# Nanobody design against a DUF5666 domain-containing protein

A glutamine on a β-strand, within reach of two of the binder's loops, marks this site on a DUF5666 domain-containing protein from a Vulcanimicrobiota bacterium. The binder is a nanobody (VHH). All structures and binding effects here are a computer model's estimates, and none has been measured.

Target: MFSSIVRPSLGALFLAATLAPGLASASTVSASLVPDGTYVVQVEAVKDAQHALVLLPNGMETPLTATGSASFAKVKPHQQLRVSIIAGKTPVLAVTRR

Starting nanobody: EVQLVESGGGLVQAGGSLRLSCAASGSISSILLQRWYRQAPGKQRELVASISSNGMIYYVDSVKGRFTISRDNAENTLYLQMNSLKPEDTAVYYCWDRRRDKGLVDYWGQGTQVTVSS

Predicted structure:
Amino acid sequence: MFSSIVRPSLGALFLAATLAPGLASASTVSASLVPDGTYVVQVEAVKDAQHALVLLPNGMETPLTATGSASFAKVKPHQQLRVSIIAGKTPVLAVTRR
Amino acid sequence: EVQLVESGGGLVQAGGSLRLSCAASGSISSILLQRWYRQAPGKQRELVASISSNGMIYYVDSVKGRFTISRDNAENTLYLQMNSLKPEDTAVYYCWDRRRDKGLVDYWGQGTQVTVSS
């Protein structure tokens, strides 16, 4: 599980409307809502060999679940991957930049 | 603690340009993703542009070709160059960054007002 703590930095206090500023949605989308296809992504976090959070080309982030022989075990944050997303899962991935 | 400070907002006539800056404190090596958001009165905050640590860039369609996101690592500063401004670009603009620090942590600036008059 990623630590998805979103903390707005509020320098001023007071007074003004205190609402967290409408937590601009972290722009995270479920992988099941990403159309099937192949994407170039940047790795934001790796939880384990099967789970990682990535940045998609459309500016959104999505948690990926590796399946089959795909694995994030040797993947690190900041790396660029080519991934397949099929029905919300990632059966194929490869590092494209080191 | 990381602090993000925006500057460069103001009042400008339609067709004009502004350059927003977001100066960041903290270690630059921990930054994974940076974004500009904007929020017009009565509307939800929306993503405008983003730049990842390895250089992936995205723009929302309404600003594509007019706005340019960039980063100066030596100055630890994120920029948004806004050209051909329209009244519809009027909003408070926020910078945001995501850092790796005991997990992923997001930081927001306080916002800078941009007002485009016709």
């Amino acid at each position: 599980m990623f630590s998805s703590i979103v903390r707005p930095s509020l320098g001023a206090l007071f007074l003004a409307a205190t609402l967290a500023p409408g937590l601009a949605s972290a722009s995270t989308v479920s992988a099941s809502l990403v159309p099937d296809g192949t994407y170039v992504v940047q790795v934001e976090a790796v939880k384990d060999a099967q789970h990682a959070l990535v940045l998609l080309p459309n500016g959104m982030e999505t948690p990926l679940t590796a399946t089959g022989s795909a694995s994030f075990a040797k993947v690190k944050p900041h790396q660029q991957l080519r991934v397949s997303i099929i029905a919300g899962k990632t059966p194929v991935l490869a590092v494209t930049r080191r | 603690e990381v602090q993000l400070v925006e500057s460069g907002g103001g009042l400008v006539q339609a067709g004009g340009s502004l350059r927003l800056s977001c100066a960041a404190s903290g270690s630059i090596s921990s930054i994974l993703l940076q974004r500009w958001y904007r929020q017009a009165p009565g509307k939800q905050r929306e993503l405008v542009a983003s730049i990842s640590s390895n250089g992936m860039i995205y723009y929302v369609d309404s600003v594509k070709g007019r706005f340019t996101i960039s980063r100066d690592n030596a100055e630890n500063t994120l920029y948004l160059q806004m050209n051909s401004l329209k009244p519809e670009d009027t909003a408070v603009y926020y910078c945001w960054d995501r850092r790796r620090d005991k997990g992923l942590v997001d930081y927001w600036g306080q916002g800078t007002q941009v007002t485009v008059s016709s």

Residues are numbered sequentially along each chain, not by an antibody scheme. That glutamine is the target's Gln42, and the nanobody's CDR1 and CDR2 both start out hydrogen-bonded to it. Each step makes replacements in the baseline, the best design so far, and is compared with it.

Step 1. With S50E, S53N and L104I in place, the target is predicted to be engaged far worse than by the baseline. In CDR2, Ser50 only grazes target Gly59, while Ser53 hydrogen-bonds to target Gln42 and His78. Leu104 in CDR3 rests against target Ala45. The variant has no reliable pose, so its contacts are unknown, but larger side chains at both serines may crowd the interface.

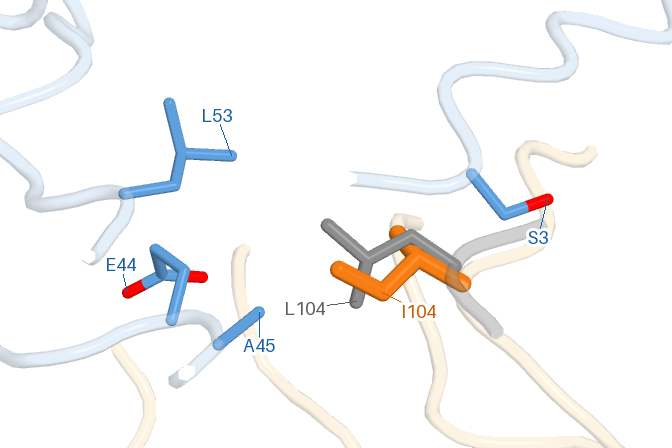
L104I laid onto the baseline pose near target Glu44, Ala45 and Leu53, with the old side chain gray, the new one orange and target residues blue. These views use one predicted model apiece and draw its polar contacts as dashes; only those that persist from model to model count as bonds in the text.

Step 2. The R35H, N54Q variant is a much weaker predicted binder than the baseline, with no dependable placement. Arg35 in CDR1 hydrogen-bonds to target Ser27 and the Gly59 backbone, a span histidine is probably too short to cover. Asn54 in CDR2 bonds to target Gln42 and the His78 backbone, and glutamine's extra carbon could put its amide out of register.

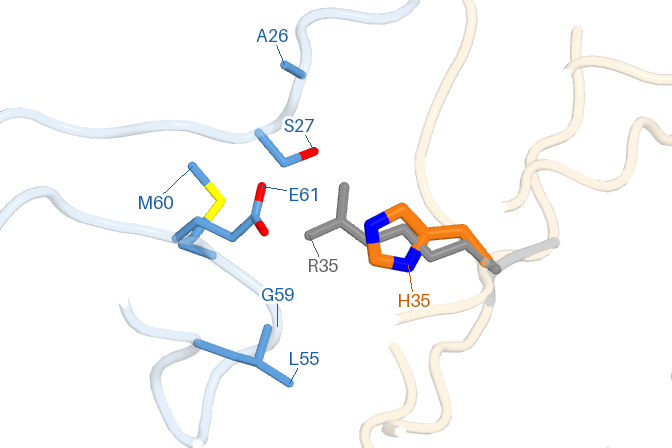
R35H laid onto the baseline pose near target Ser27, Gly59 and Glu61.

Step 3. The sequence containing L33S, S53A and R100G is expected to bind far more loosely, and its pose is uncertain. Leu33 in CDR1 lies against target Leu55 and Glu61, and Arg100 in CDR3 against target Pro77. Serine offers less nonpolar surface than leucine, while alanine at 53 lacks the hydroxyl that suits target Gln42 and His78.

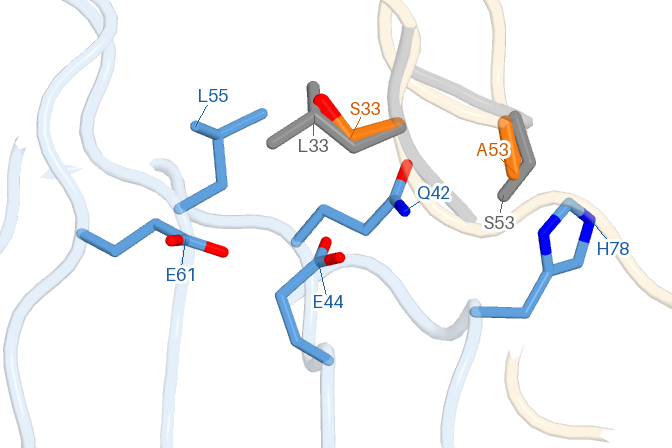
L33S and S53A laid onto the baseline pose near target Gln42, Leu55, Glu61 and His78.

Step 4. With R99L and R100V in CDR3, predicted engagement is far better than the baseline's. Arg99 has no lasting target contact, Arg100 touches target Pro77, and neither new residue holds a steady contact. The pose shifts, however: binder Ser30 gains a hydrogen bond to target His78, Leu32 meets target Pro77, and the Ser53 backbone bonds to target Gln42. Removing two long, charged side chains may let the other loops seat better, though the direct contacts do not explain the gain. Both replacements enter the baseline.

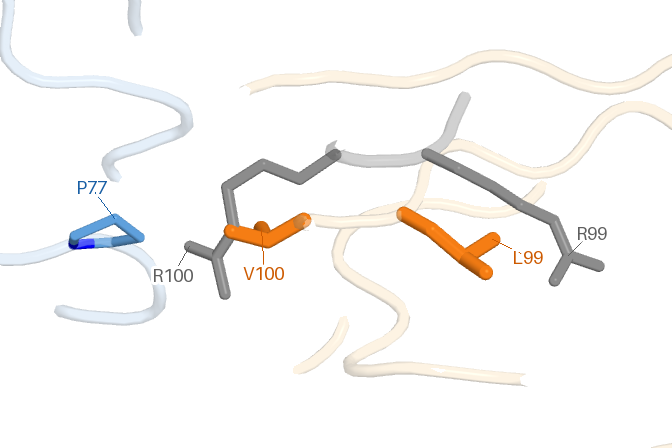
R99L and R100V beside target Pro77.

Step 5. The L33V, N54S, M56W variant is modelled as a far weaker binder than the baseline and cannot be placed with confidence. Leu33 touches target Leu55, Asn54 bonds to target Gln42 and His78, and Met56 in CDR2 leans on target Val41 and Gln42. Valine and serine may fall short of their partners, while tryptophan needs more room than methionine.

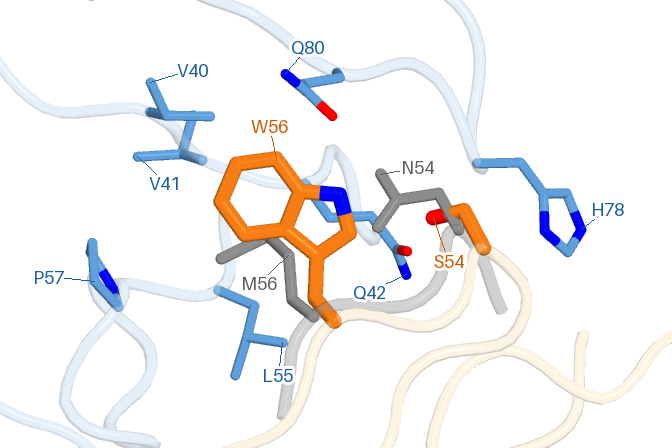
M56W and N54S laid onto the baseline pose near target Val41, Gln42, His78 and Gln80.

Step 6. The sequence containing N54L, M56W and V105T is predicted to bind more tightly. Leu54 trades asparagine's hydrogen bonds for packing against target Gln42 and Gln80. Trp56 keeps methionine's partners and also covers target Val40, Leu55, Leu56, Pro57 and Gln80, a largely nonpolar patch suited to a broad ring. Position 105 in CDR3 has no steady contact before or after.

As the pose shifts, binder Arg35 gains a salt bridge to target Glu61 and Val100 reaches target Pro77. Binder Leu32 leaves Pro77, and the backbone bonds from Leu32 and Ser53 to target Gln42 are lost. The wider packing plausibly outweighs these losses, but step 5 also contains M56W, so the credit goes to the combination. All three replacements are carried forward.

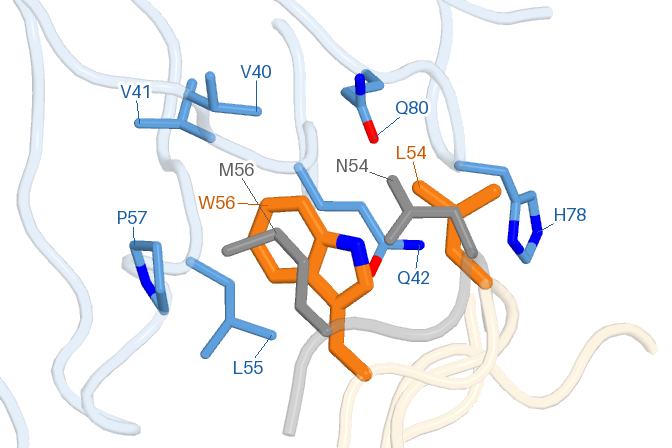
M56W and N54L among target Val40, Gln42, Leu55, Pro57 and Gln80.

Step 7. With R35K, L54Y and D106E in place, the target is expected to be engaged much worse, and no clear pose emerges. Lysine keeps the charge of Arg35 but lacks the branched head that can serve target Ser27, Gly59 and Glu61 together. Tyrosine may be too large for the place of Leu54 against target Gln42 and Gln80. Asp106 in CDR3 has no regular contact to lose.

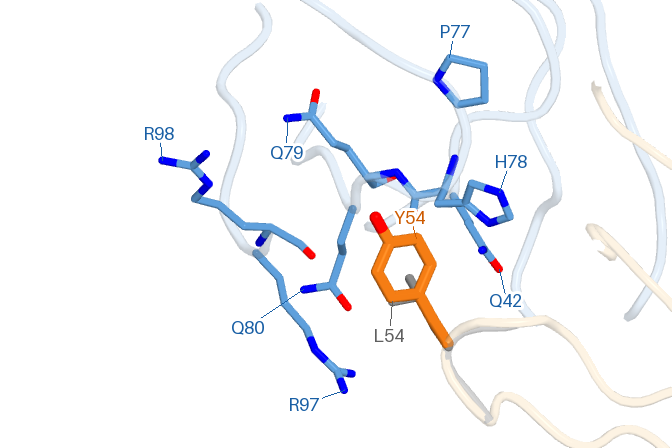
L54Y laid onto the baseline pose near target Gln42, His78 and Gln80.

Step 8. The R35Q, S53L variant is a far weaker predicted binder, with a doubtful pose. Neutral glutamine cannot keep the salt bridge to target Glu61, and leucine's side chain cannot hydrogen-bond to target Gln42 or His78. Either loss could account for the result.

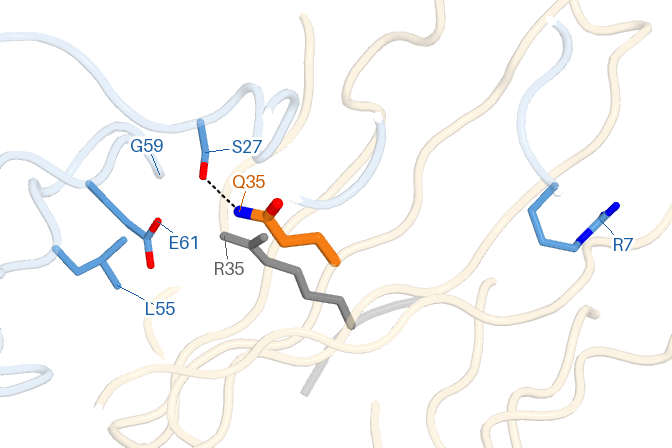
R35Q near target Ser27, Gly59 and Glu61.

Step 9. The sequence containing W56R and R98N is computed to bind much more loosely, without a trustworthy arrangement. Arginine brings charge to the nonpolar target patch under Trp56. Binder Arg98 in CDR3 forms baseline salt bridges with target Glu44 and Glu61, which the short, neutral asparagine cannot supply.

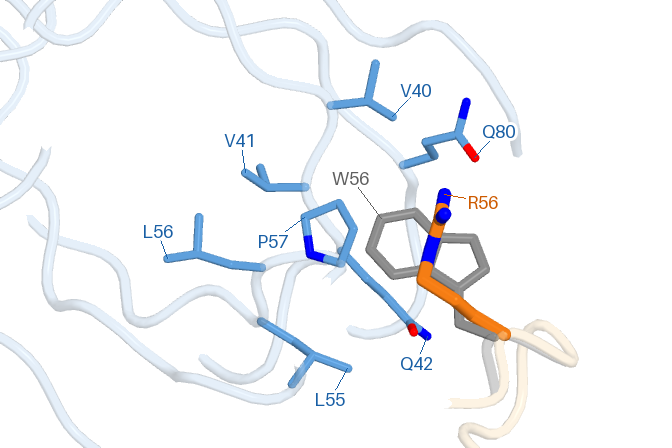
W56R laid onto the baseline pose near target Val40, Leu55, Leu56 and Pro57.

Step 10. With L32M, L33P and L54S in place, modelled engagement is far worse and the pose is unresolved. All three leucines make packing contacts: Leu32 with target Glu44 and His78, Leu33 with target Leu55, and Leu54 with target Gln42 and Gln80. Methionine is a mild change, but proline may distort CDR1, and serine covers little surface.

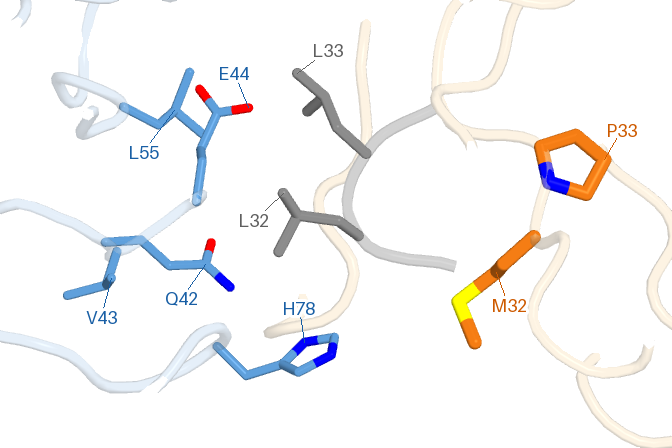
L32M and L33P laid onto the baseline pose near target Glu44, Leu55 and His78.

Step 11. The I28T, S30T, S53D variant is expected to be a much weaker binder, and its placement is unreliable. Ile28 in CDR1 holds no steady contact, whereas Ser30 and Ser53 both hydrogen-bond to target His78. Threonine keeps a hydroxyl but adds a branch. Aspartate adds charge and cannot donate a hydrogen bond, which may suit target Gln42 poorly.

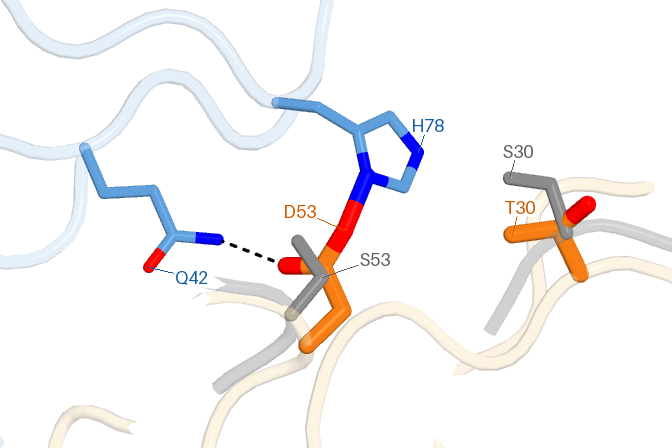
S53D and S30T near target Gln42 and His78.

Step 12. The sequence containing I31N and W56Q is predicted to bind far more loosely, with no credible pose. Ile31 in CDR1 only brushes target His78, so losing the broad Trp56 contact is the more obvious suspect. An effect of asparagine on the shape of CDR1 cannot be excluded.

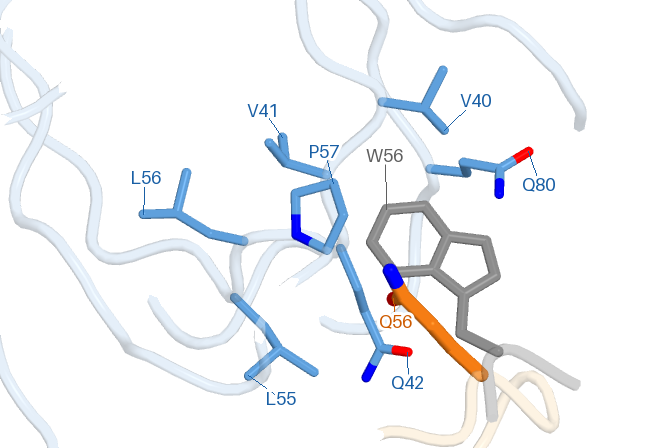
W56Q near target Val40, Gln42, Leu55 and Pro57.

Step 13. With L32P, R35L and L104Y in place, the target is engaged much worse in the model, which finds no convincing pose. Proline restricts the backbone where Leu32 meets target Glu44 and His78, and leucine cannot make the polar bonds of Arg35. Tyrosine may overfill the spot where Leu104 lies against target Glu44 and Ala45.

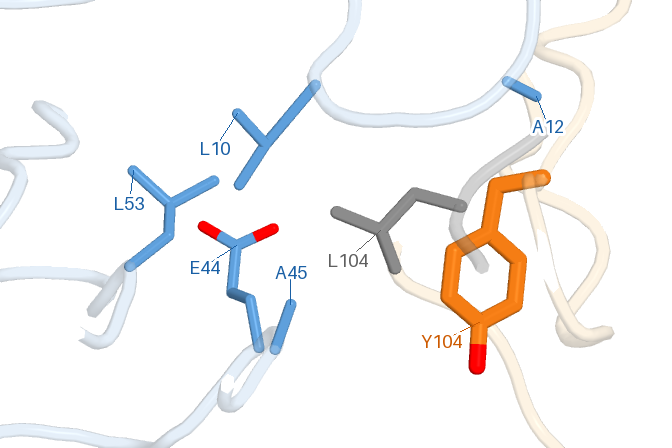
L104Y laid onto the baseline pose near target Glu44, Ala45 and Leu53.

Step 14. The S53L, Y58S variant is a much weaker computed binder and lacks a well-defined pose. As in step 8, position 53 loses its hydroxyl. Binder Tyr58 in CDR2 lies over the target's Asn58–Gly59 loop, where glycine leaves backbone open to a flat ring, and serine probably cannot cover it.

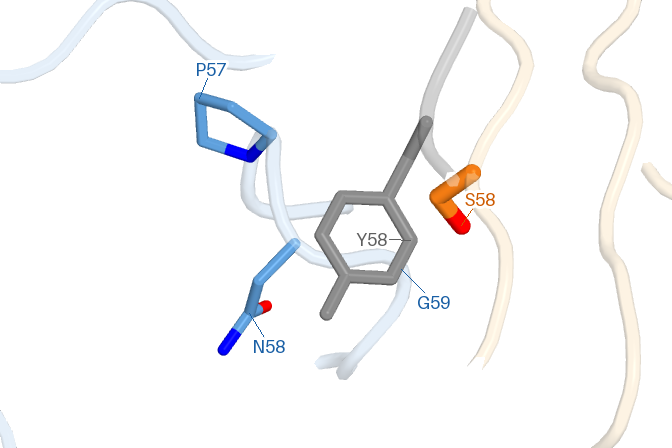
Y58S beside target Pro57, Asn58 and Gly59.

Step 15. The sequence containing R35N and L54K is expected to bind far more loosely, and its position on the target is uncertain. Asparagine lacks the reach and charge that Arg35 brings to target Glu61. Lysine puts a flexible, charged chain where Leu54 meets two neutral target glutamines.

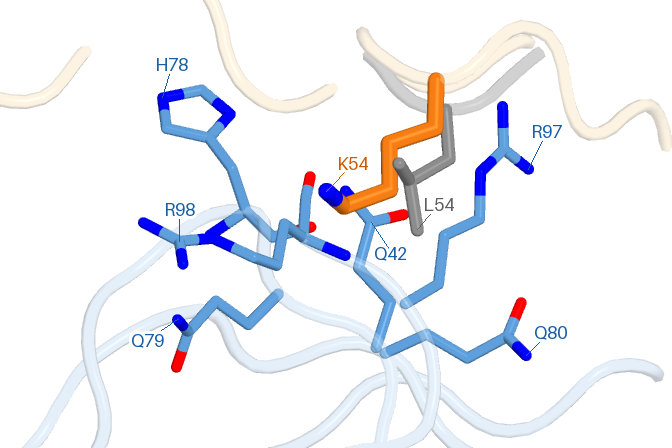
L54K laid onto the baseline pose near target Gln42, Gln80 and Arg97.

Step 16. With L54Y, W56Y and L104I in place, predicted engagement is far worse, with no secure pose. Tyrosine is bulkier than Leu54 but smaller than Trp56, so the pair may fit poorly around target Gln42 and Gln80. Isoleucine moves the branch of the side chain facing target Glu44 and Ala45.

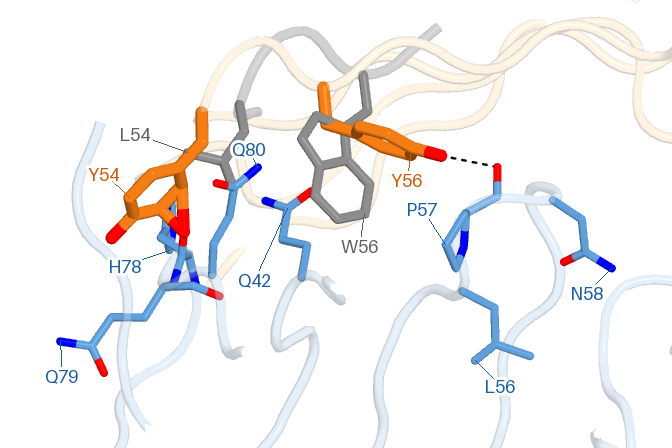
W56Y and L54Y near target Gln42, Pro57 and Gln80.

Step 17. The R35V, S52F, D106A variant is predicted to be a far weaker binder and cannot be positioned reliably. Valine forfeits the polar bonds of Arg35. Phenylalanine puts a large ring where Ser52 in CDR2 hydrogen-bonds to target Gln42, probably crowding it. Asp106 has no lasting target partner.

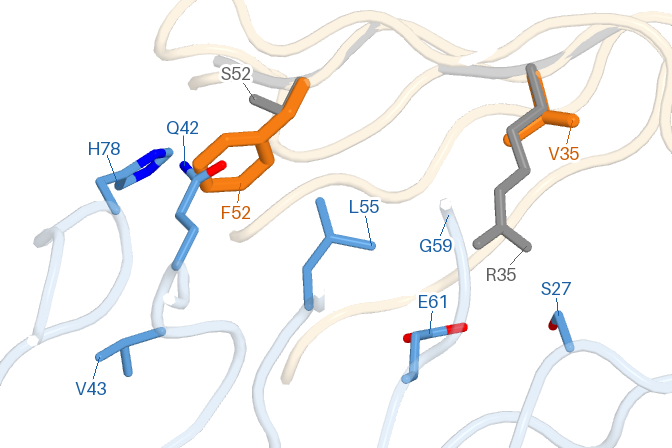
S52F and R35V laid onto the baseline pose near target Ser27, Gln42 and Glu61.

Step 18. The sequence containing L33F, S53W and D106Y is modelled as binding much more loosely, with its pose in doubt. Phenylalanine may not fit where Leu33 meets target Leu55, and tryptophan is likely too large for the place of Ser53 by target Gln42 and His78. The contacts say little about position 106.

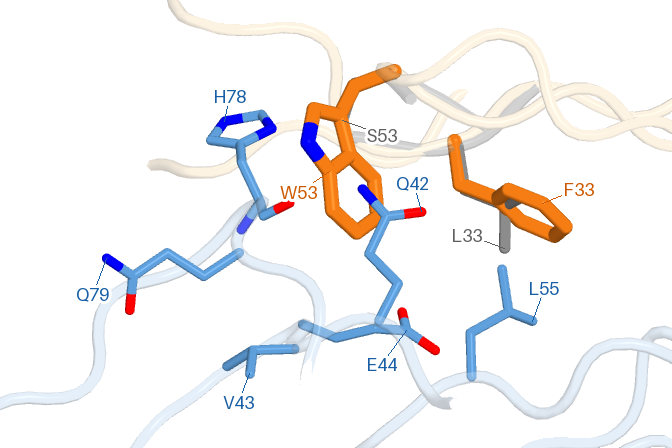
S53W and L33F laid onto the baseline pose near target Gln42, Leu55 and His78.

The best design is that of step 6, carrying N54L, M56W, R99L, R100V and V105T. It is predicted to bind far better than the starting nanobody, with moderate confidence in its interface.

Final nanobody: EVQLVESGGGLVQAGGSLRLSCAASGSISSILLQRWYRQAPGKQRELVASISSLGWIYYVDSVKGRFTISRDNAENTLYLQMNSLKPEDTAVYYCWDRLVDKGLTDYWGQGTQVTVSS

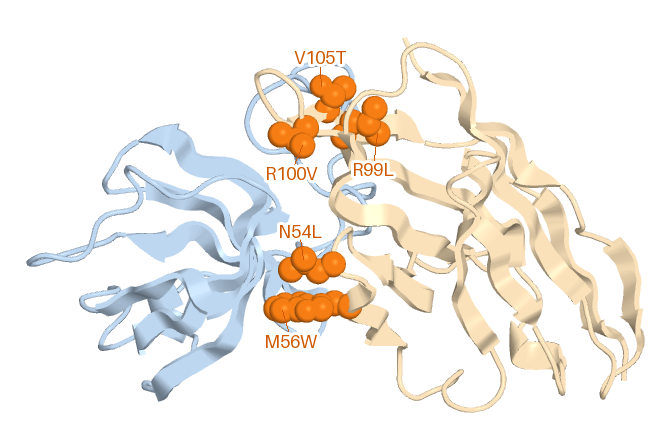
The whole final complex, with the target pale blue, the binder pale orange and side chains that differ from the start as orange spheres.

Every step changes several residues, so the preferences at single positions are inferences. The predictions favor a binder that surrounds target Gln42 and His78 with small hydroxyl side chains at 30, 52 and 53, backed by leucines at 32 and 54. They favor tryptophan at 56 over the target's Val40–Gln42 and Leu55–Pro57 stretches, with Leu33 against target Leu55 and Tyr58 over target Asn58 and Gly59.

The target's acidic residues appear to want arginines: one at 35 for Glu61, which also reaches Ser27 and Gly59, and one at 98 for Glu44 and Glu61. Elsewhere in CDR3, the predictions prefer the uncharged Leu99 and Val100 pair to two arginines, with Leu104 against target Glu44 and Ala45. They argue against replacing Arg35 or Ser53, adding bulk at 52, putting proline in CDR1, or placing a smaller or charged side chain at 56.